Tuning a minibinder against a RelE/StbE family toxin

A tyrosine on a loop near the target's C-terminus marked one edge of the binding site, which ran from there across strands and loops bearing both hydrophobic and charged side chains. The target was a type II toxin-antitoxin mRNA interferase toxin of the RelE/StbE family, from Bdellovibrionota, and the binder was a 63-residue minibinder with three helices. All structures and binding outcomes here were computed, not measured.

Target sequence: MYKVLETKDVRKSLKKIPVEIQRKYKAWISAVQNGGSENLINFAGFKDKALKGKLRECRASRLNIQYRVIYTEDKMVKEIIVVSVTTHKYEEVIR

Starting binder: VTQEDLDRIAGSLSPREHELIIRLALWLYDGPDAGVPPLTPAERRIAERAFGRFIRQRRPASR

Folding the sequences together gives this model.
Amino acid sequence: MYKVLETKDVRKSLKKIPVEIQRKYKAWISAVQNGGSENLINFAGFKDKALKGKLRECRASRLNIQYRVIYTEDKMVKEIIVVSVTTHKYEEVIR
Amino acid sequence: VTQEDLDRIAGSLSPREHELIIRLALWLYDGPDAGVPPLTPAERRIAERAFGRFIRQRRPASR
Repeated sequence: MYKVLETKDVRKSLKKIPVEIQRKYKAWISAVQNGGSENLINFAGFKDKALKGKLRECRASRLNIQYRVIYTEDKMVKEIIVVSVTTHKYEEVIR
Repeated sequence: VTQEDLDRIAGSLSPREHELIIRLALWLYDGPDAGVPPLTPAERRIAERAFGRFIRQRRPASR
């Protein structure tokens, strides 16, 4: 089972997002706990993928049309670090 | 890594570095439909270096 860690900024931002997004985030957490990013394939709505280039150790999923989970995964130690849960709107990313 | 270690590692990123990493990640994920400003080449280099530093600190160098 994967260990999921959240930055302090992520924990703060989760309190500010809509409850429906918080529920989707919890479903996302459960999915990655049970097999890492590979298990997200079994949940069609997340559209998970690895980023390219120098950020290739970074992955992102979507929780809906506006919200993204930006995270890293270490399969050797079965560890996921959530770096950001944010909209793709710039002013909300800063907060 | 521990939560305490993560908080320290994430805190070593300046607010600007954190912002640029997030903007780059969103741009790479959404492409032209991203709602964030495109990064200049200089901004992209800053983001890439800061992310590399974050990843290395998550797992200290092996011997």

In the starting model, binder helix 1 lay along the target's N-terminal segment, helix 2 crossed target R68 and I70 and reached that tyrosine, Y90, and helix 3 covered target L55, E57 and T72. Each step made substitutions in the best design so far, and they were carried forward only if predicted binding improved.

1. The first step combined V1K and D33Y, both in loops. Binder V1 rested against target E79 and made backbone hydrogen bonds to target K3 and E79, while binder D33 only grazed target H88. Predicted affinity for the target was maintained. K1 had no lasting contact, and Y33 still only grazed the histidine. The contacts did not explain why releasing the N-terminus cost nothing overall.

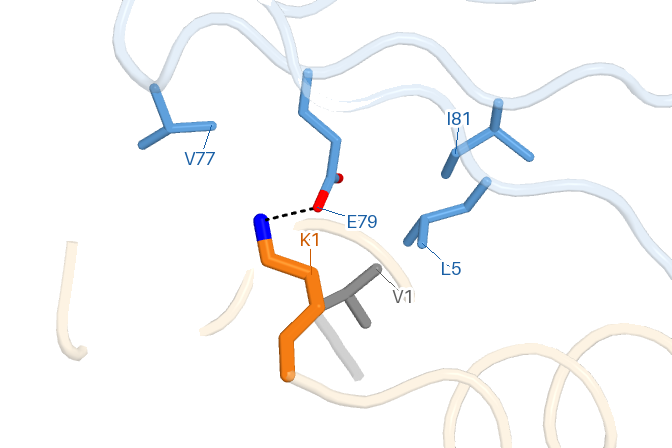
The V1K substitution, with the old side chain in gray, the new one in orange, and target L5, V77, E79 and I81 in blue. Each close-up shows one of several predicted models, with close polar atoms joined by dashes; the discussion ignores those that don't recur across predictions.

2. D7S, A25S and F51Y changed one residue in each helix. Binder D7 formed a salt bridge with target R11, A25 sat against target I70, and F51 lay across target L55, E57, C58 and T72. In complex with the target, the combination was predicted to be affinity-reducing. S7 lost the salt bridge, and S25 brought a hydroxyl beside the isoleucine. Y51 hydrogen-bonded to the backbone of target E57 and C58 but left T72. Any of the three could have been responsible.

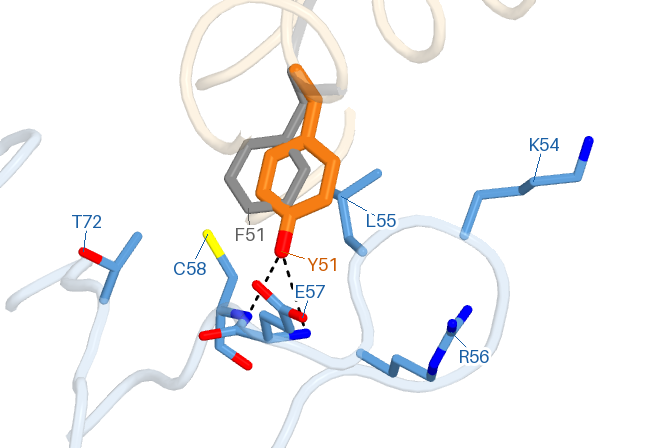
F51Y beside target K54, L55, E57, C58 and T72.

3. Next came I21V in helix 2, A34I in the following loop and I55S in helix 3. Binder I21 and A34 brushed target L55 and H88, respectively, while binder I55 leaned on target E57 and T72. The variant was modelled to associate as readily as the best design so far. V21 stayed marginal, I34 settled against target H88, and S55 hydrogen-bonded to target E57. Gains and losses may have cancelled.

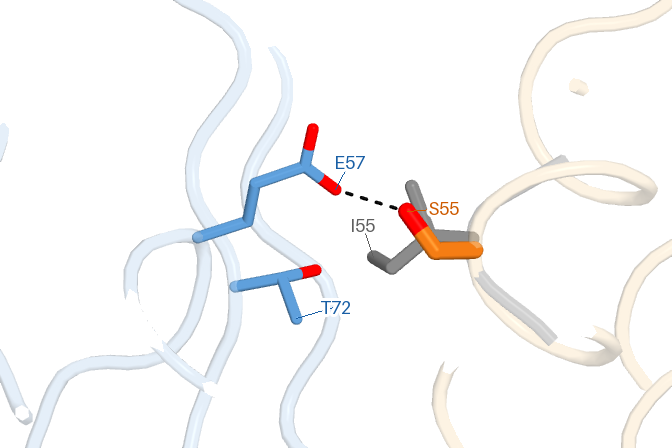
I55S with target E57 and T72.

4. F54D and R59Q both fell in helix 3, where F54 contacted target V83 and R59 formed a salt bridge with target D74. Predicted affinity for the target worsened. Neither new side chain found a steady partner. A carboxylate is a poor match for a valine, and glutamine lacks the charge to pair with an aspartate, so either loss could have mattered.

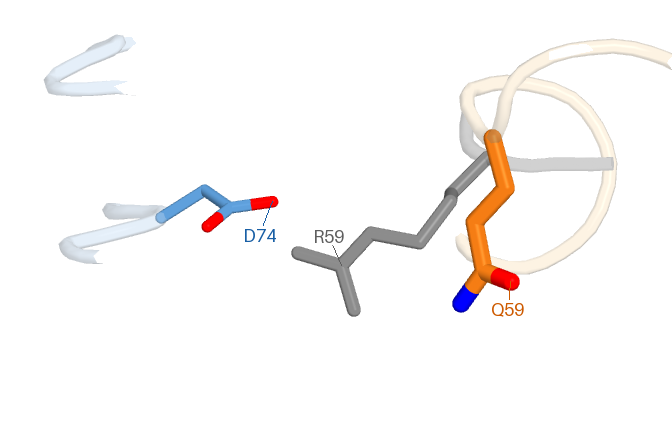
R59Q with target D74.

5. H18F and W27R changed helix 2. Binder H18 only skimmed target D9 and V83, and W27 had no lasting contact. The pair was predicted to be affinity-enhancing, and both were carried forward. F18 rested on target V83, while R27 stayed off the target. Elsewhere, binder Y29 gained target R62 and lost target L51. Better cover for the valine was a plausible reason, but neither substitution was tried alone.

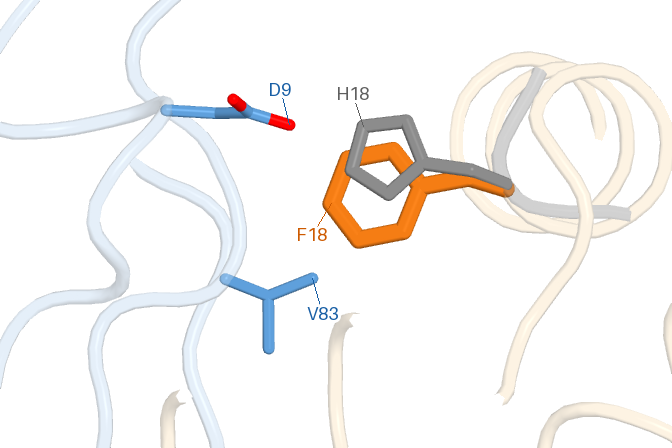
H18F with target D9 and V83.

6. D7Y replaced a helix 1 aspartate that by then hydrogen-bonded to the backbone of target K8. The variant was expected to associate as readily as the best design so far. The ring lay against target T7 and K8, apparently an even trade of a polar contact for surface packing.

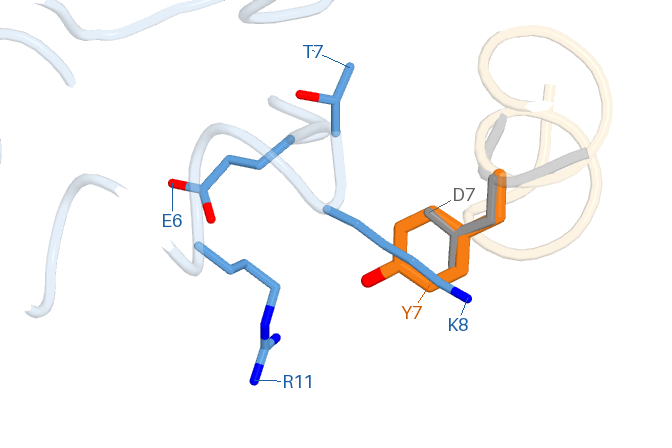
D7Y near target E6, T7, K8 and R11.

7. F18L revisited the helix 2 ring resting on target V83. Computed affinity for the target was maintained, so F18 stayed. Leucine made only glancing contact with target D9 and V83. Close packing there thus seemed dispensable, and the gain in step 5 may have come from general hydrophobicity at position 18, or from W27R.

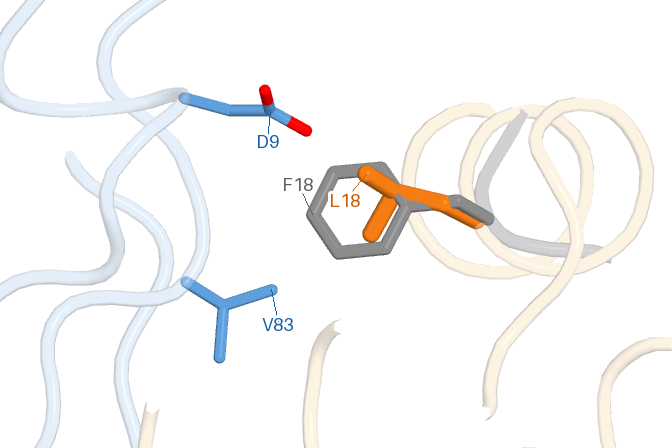
F18L with target D9 and V83.

8. V1M lengthened the binder's first residue, which touched target L5 and E79 and made backbone hydrogen bonds to target K3 and E79. This was predicted to be an affinity-enhancing change, and it was kept. M1 preserved the hydrogen bonds and the contact with target L5, and reached target I81. A long nonpolar chain probably suited this hydrophobic patch, where the similarly long but charged lysine of step 1 had found no hold.

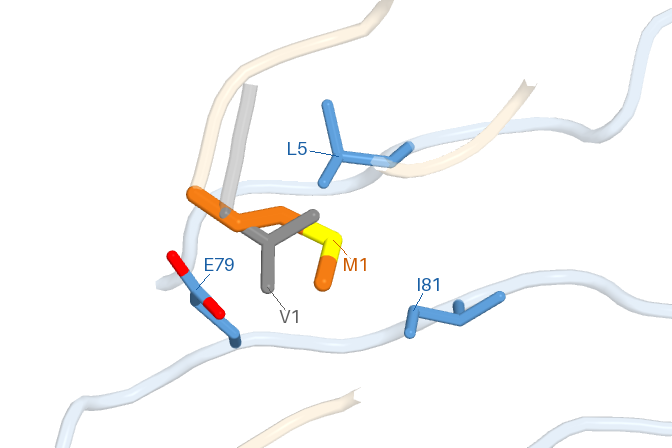
V1M beside target L5, E79 and I81.

9. E19D in helix 2 was paired with F51M in helix 3. Binder E19 lay against target Y90, and F51 spanned target L55, E57, C58 and T72. The variant was modelled to associate less readily than the best design so far. D19 kept its contact and added a hydrogen bond to the tyrosine, whereas M51 lost target E57 and T72. Removing the ring looked the likelier cause.

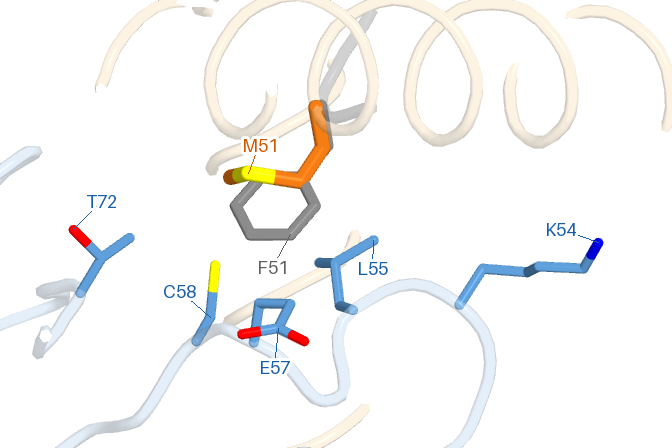
F51M among target K54, L55, E57, C58 and T72.

10. This step combined S12T in helix 1, E19R in helix 2 and A34S in a loop. Of the old residues, only E19 had a steady partner, target Y90. Predicted affinity for the target was maintained. R19 left the tyrosine and just reached target V93, S34 grazed target H88, and T12 stayed free. Tolerance of a charge reversal suggested that position 19 contributed little.

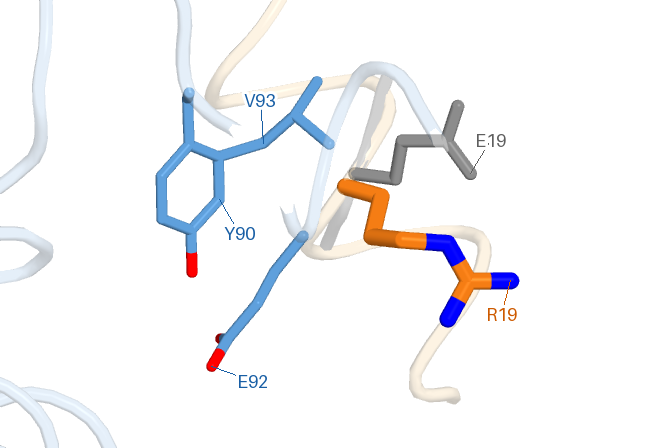
E19R near target Y90, E92 and V93.

11. T2F altered the N-terminal loop and R59H altered helix 3. Binder T2 brushed target K3 and L5, while R59 paired with target D74. The combination was computed to be affinity-neutral. F2 only grazed target K3, and H59 scarcely reached target D74. The salt bridge thus looked expendable, pointing tentatively to F54D as the costly part of step 4.

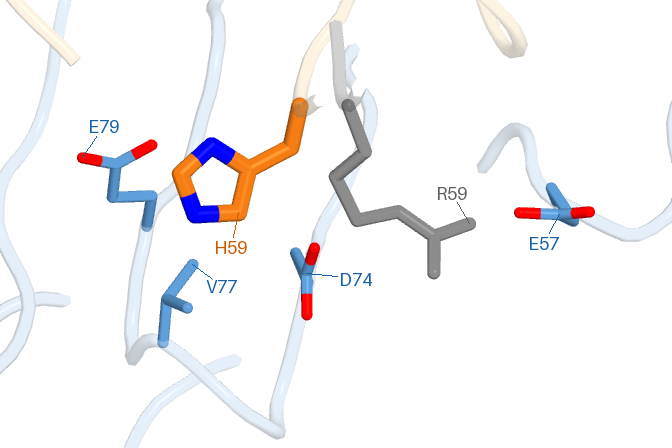
R59H near target E57, D74, V77 and E79.

12. E4A and S12T in helix 1 came with R49A in helix 3. None of the old residues held a steady contact with the target. The variant was expected to associate as readily as the best design so far. The replacements made no lasting contacts either, consistent with positions outside the interface.

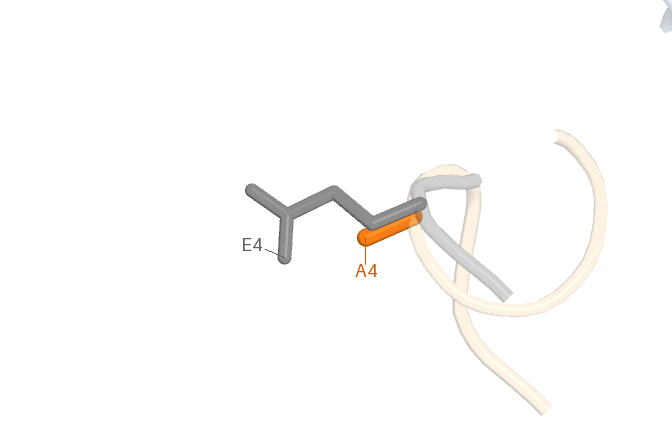
E4A, with no target residue close enough to be drawn.

13. P38A replaced a loop proline that had no steady target partner. Predicted affinity for the target was maintained. Alanine also stayed clear, so the interface apparently did not depend on proline's stiffness there.

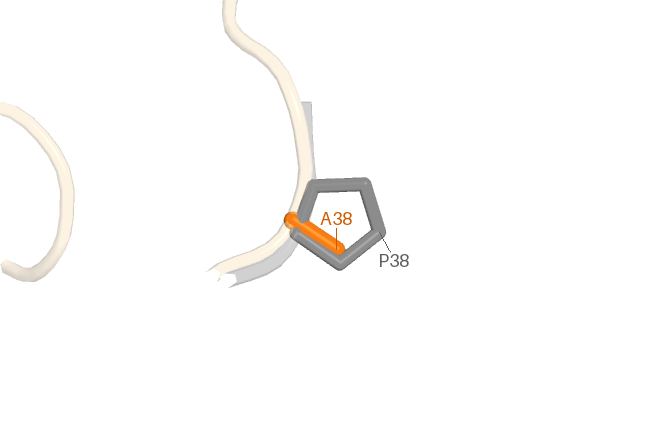
P38A, with no target residue near enough to show.

14. L28A in helix 2, V36L in the loop and R58W in helix 3 came together. Binder L28 contacted target L51 and L55, and V36 touched target K89. R58 formed a salt bridge with target E57, hydrogen-bonded to the backbone of target E73 and rested on target I81. The set was predicted to be affinity-reducing. A28 lost target L55, while L36 kept its partner. W58 gave up the salt bridge but spread over target T72, E73, D74, E79 and I81, hydrogen-bonding to E79. Thinner packing at position 28 or awkward bulk at 58 may have outweighed that wider footprint.

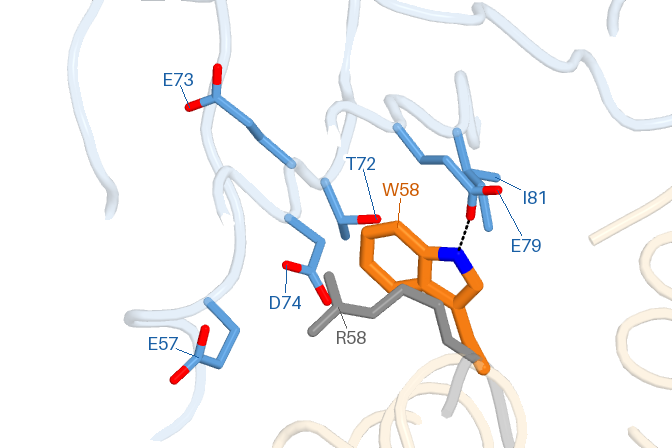
R58W among target E57, T72, E73, D74, E79 and I81.

15. A25T in helix 2 accompanied E48D and I55V in helix 3. Binder A25 sat on target I70, E48 on target K54, and I55 on target E57 and T72. The variant was modelled to associate far less readily than the best design so far. T25 touched target L51 as well as I70, while binder Y29 lost target L51. D48 kept its partner, and V55 only skimmed target E57. Since a smaller residue at 55 had been tolerated in step 3, crowding by the branched, polar threonine was a reasonable suspect, though it was not isolated.

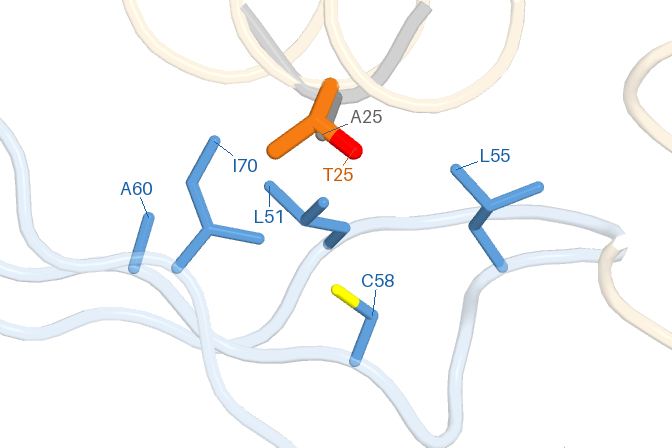
A25T among target L51, L55, C58, A60 and I70.

16. F51M returned alone, replacing the helix 3 ring that covered target L55, E57, C58 and T72. Predicted affinity for the target worsened. Methionine again held only target L55 and C58, and binder I22 slipped off target I70. This supported the reading of step 9: a flexible hydrophobic chain apparently could not cover the surface as a flat ring did.

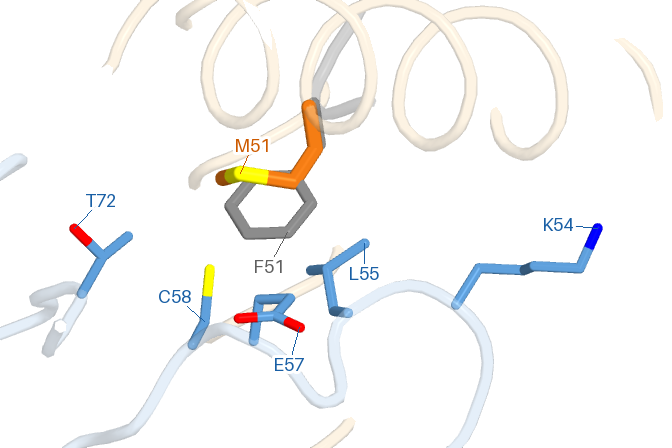
F51M beside target K54, L55, E57, C58 and T72.

17. M1V at the N-terminus was combined with I21F in helix 2 and F51Y in helix 3. Binder M1 lay on target L5 and I81, I21 grazed target L55, and F51 occupied its usual patch. The combination was computed to be affinity-reducing. V1 lost target I81, although F21 gained packing against target L55, C58 and V83. Y51 hydrogen-bonded to the backbone of target E57 and again left T72. Undoing step 8 probably contributed, and the added hydroxyl may have displaced the ring.

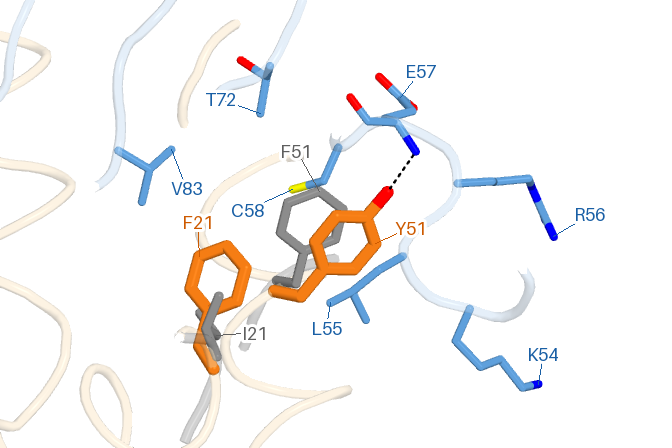
F51Y and I21F with target K54, L55, E57, C58, T72 and V83.

18. A34S in the loop joined R58S and P60A in helix 3. Binder A34 and P60 had no steady partners, whereas R58 engaged target E57, E73 and I81. The variant was predicted to associate more readily than the best design so far, and all three substitutions were kept. Binder S58 only brushed target I81, and binder S34 and A60 made no lasting contact. Elsewhere, binder M1, Q3 and F18 gained contacts with target E79, L5 and D9, respectively, and binder R59 now paired with target E57 as well as D74. Removing a proline may have steadied the helix while R59 took over from R58, but no single substitution could be credited.

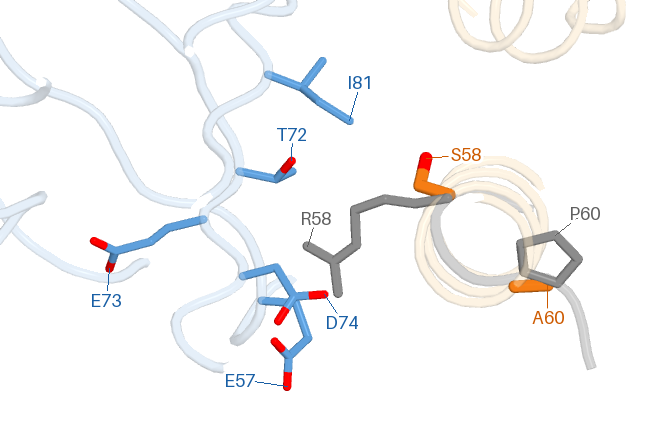
R58S and P60A near target E57, T72, E73, D74 and I81.

The overall best design came from step 18 and carried V1M, H18F, W27R, A34S, R58S and P60A. It was predicted to bind far better than the starting design, and its interface was modelled with confidence.

Final binder: MTQEDLDRIAGSLSPREFELIIRLALRLYDGPDSGVPPLTPAERRIAERAFGRFIRQSRAASR

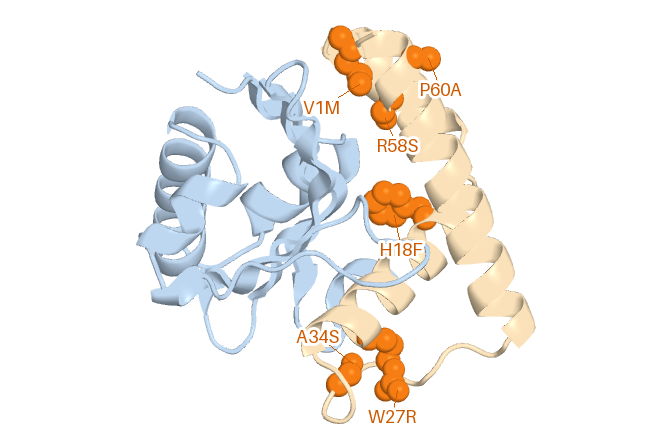
The whole final complex, with the target in pale blue, the binder in pale orange and the side chains that differ from the start as orange spheres.

The predictions favored a binder that laid a largely hydrophobic helix across the middle of the site. Binder I22, A25 and L26 gathered around target I70, L24 and L28 covered target L55, and Y29 lay among target K49, L51, R62 and R68. Binder D30 paired with target R68, and I22, R23 and L26 met target Y90. Most of these positions were never varied, so their importance rested on the modelled contacts alone. Designs with alanine at 25 and leucine at 28 fared better than those with a hydroxyl at 25 or a short side chain at 28, although those changes always came with others.

The clearest predicted preferences were for methionine over valine at binder position 1, beside target L5, and for phenylalanine over methionine at 51, spanning target L55 to T72. Tyrosine at 51 appeared only in variants with weaker predicted binding. More tentatively, the models favored nonpolar residues at 18 and 54 near target V83, arginine at 27 alongside the change at 18, and a small residue at 58 together with no proline at 60. Binder positions 4, 7, 12, 19, 38 and 49 showed room for change. The predictions argued against an acid at 54, bulk at 58, and giving up hydrophobic fit for an extra hydrogen bond.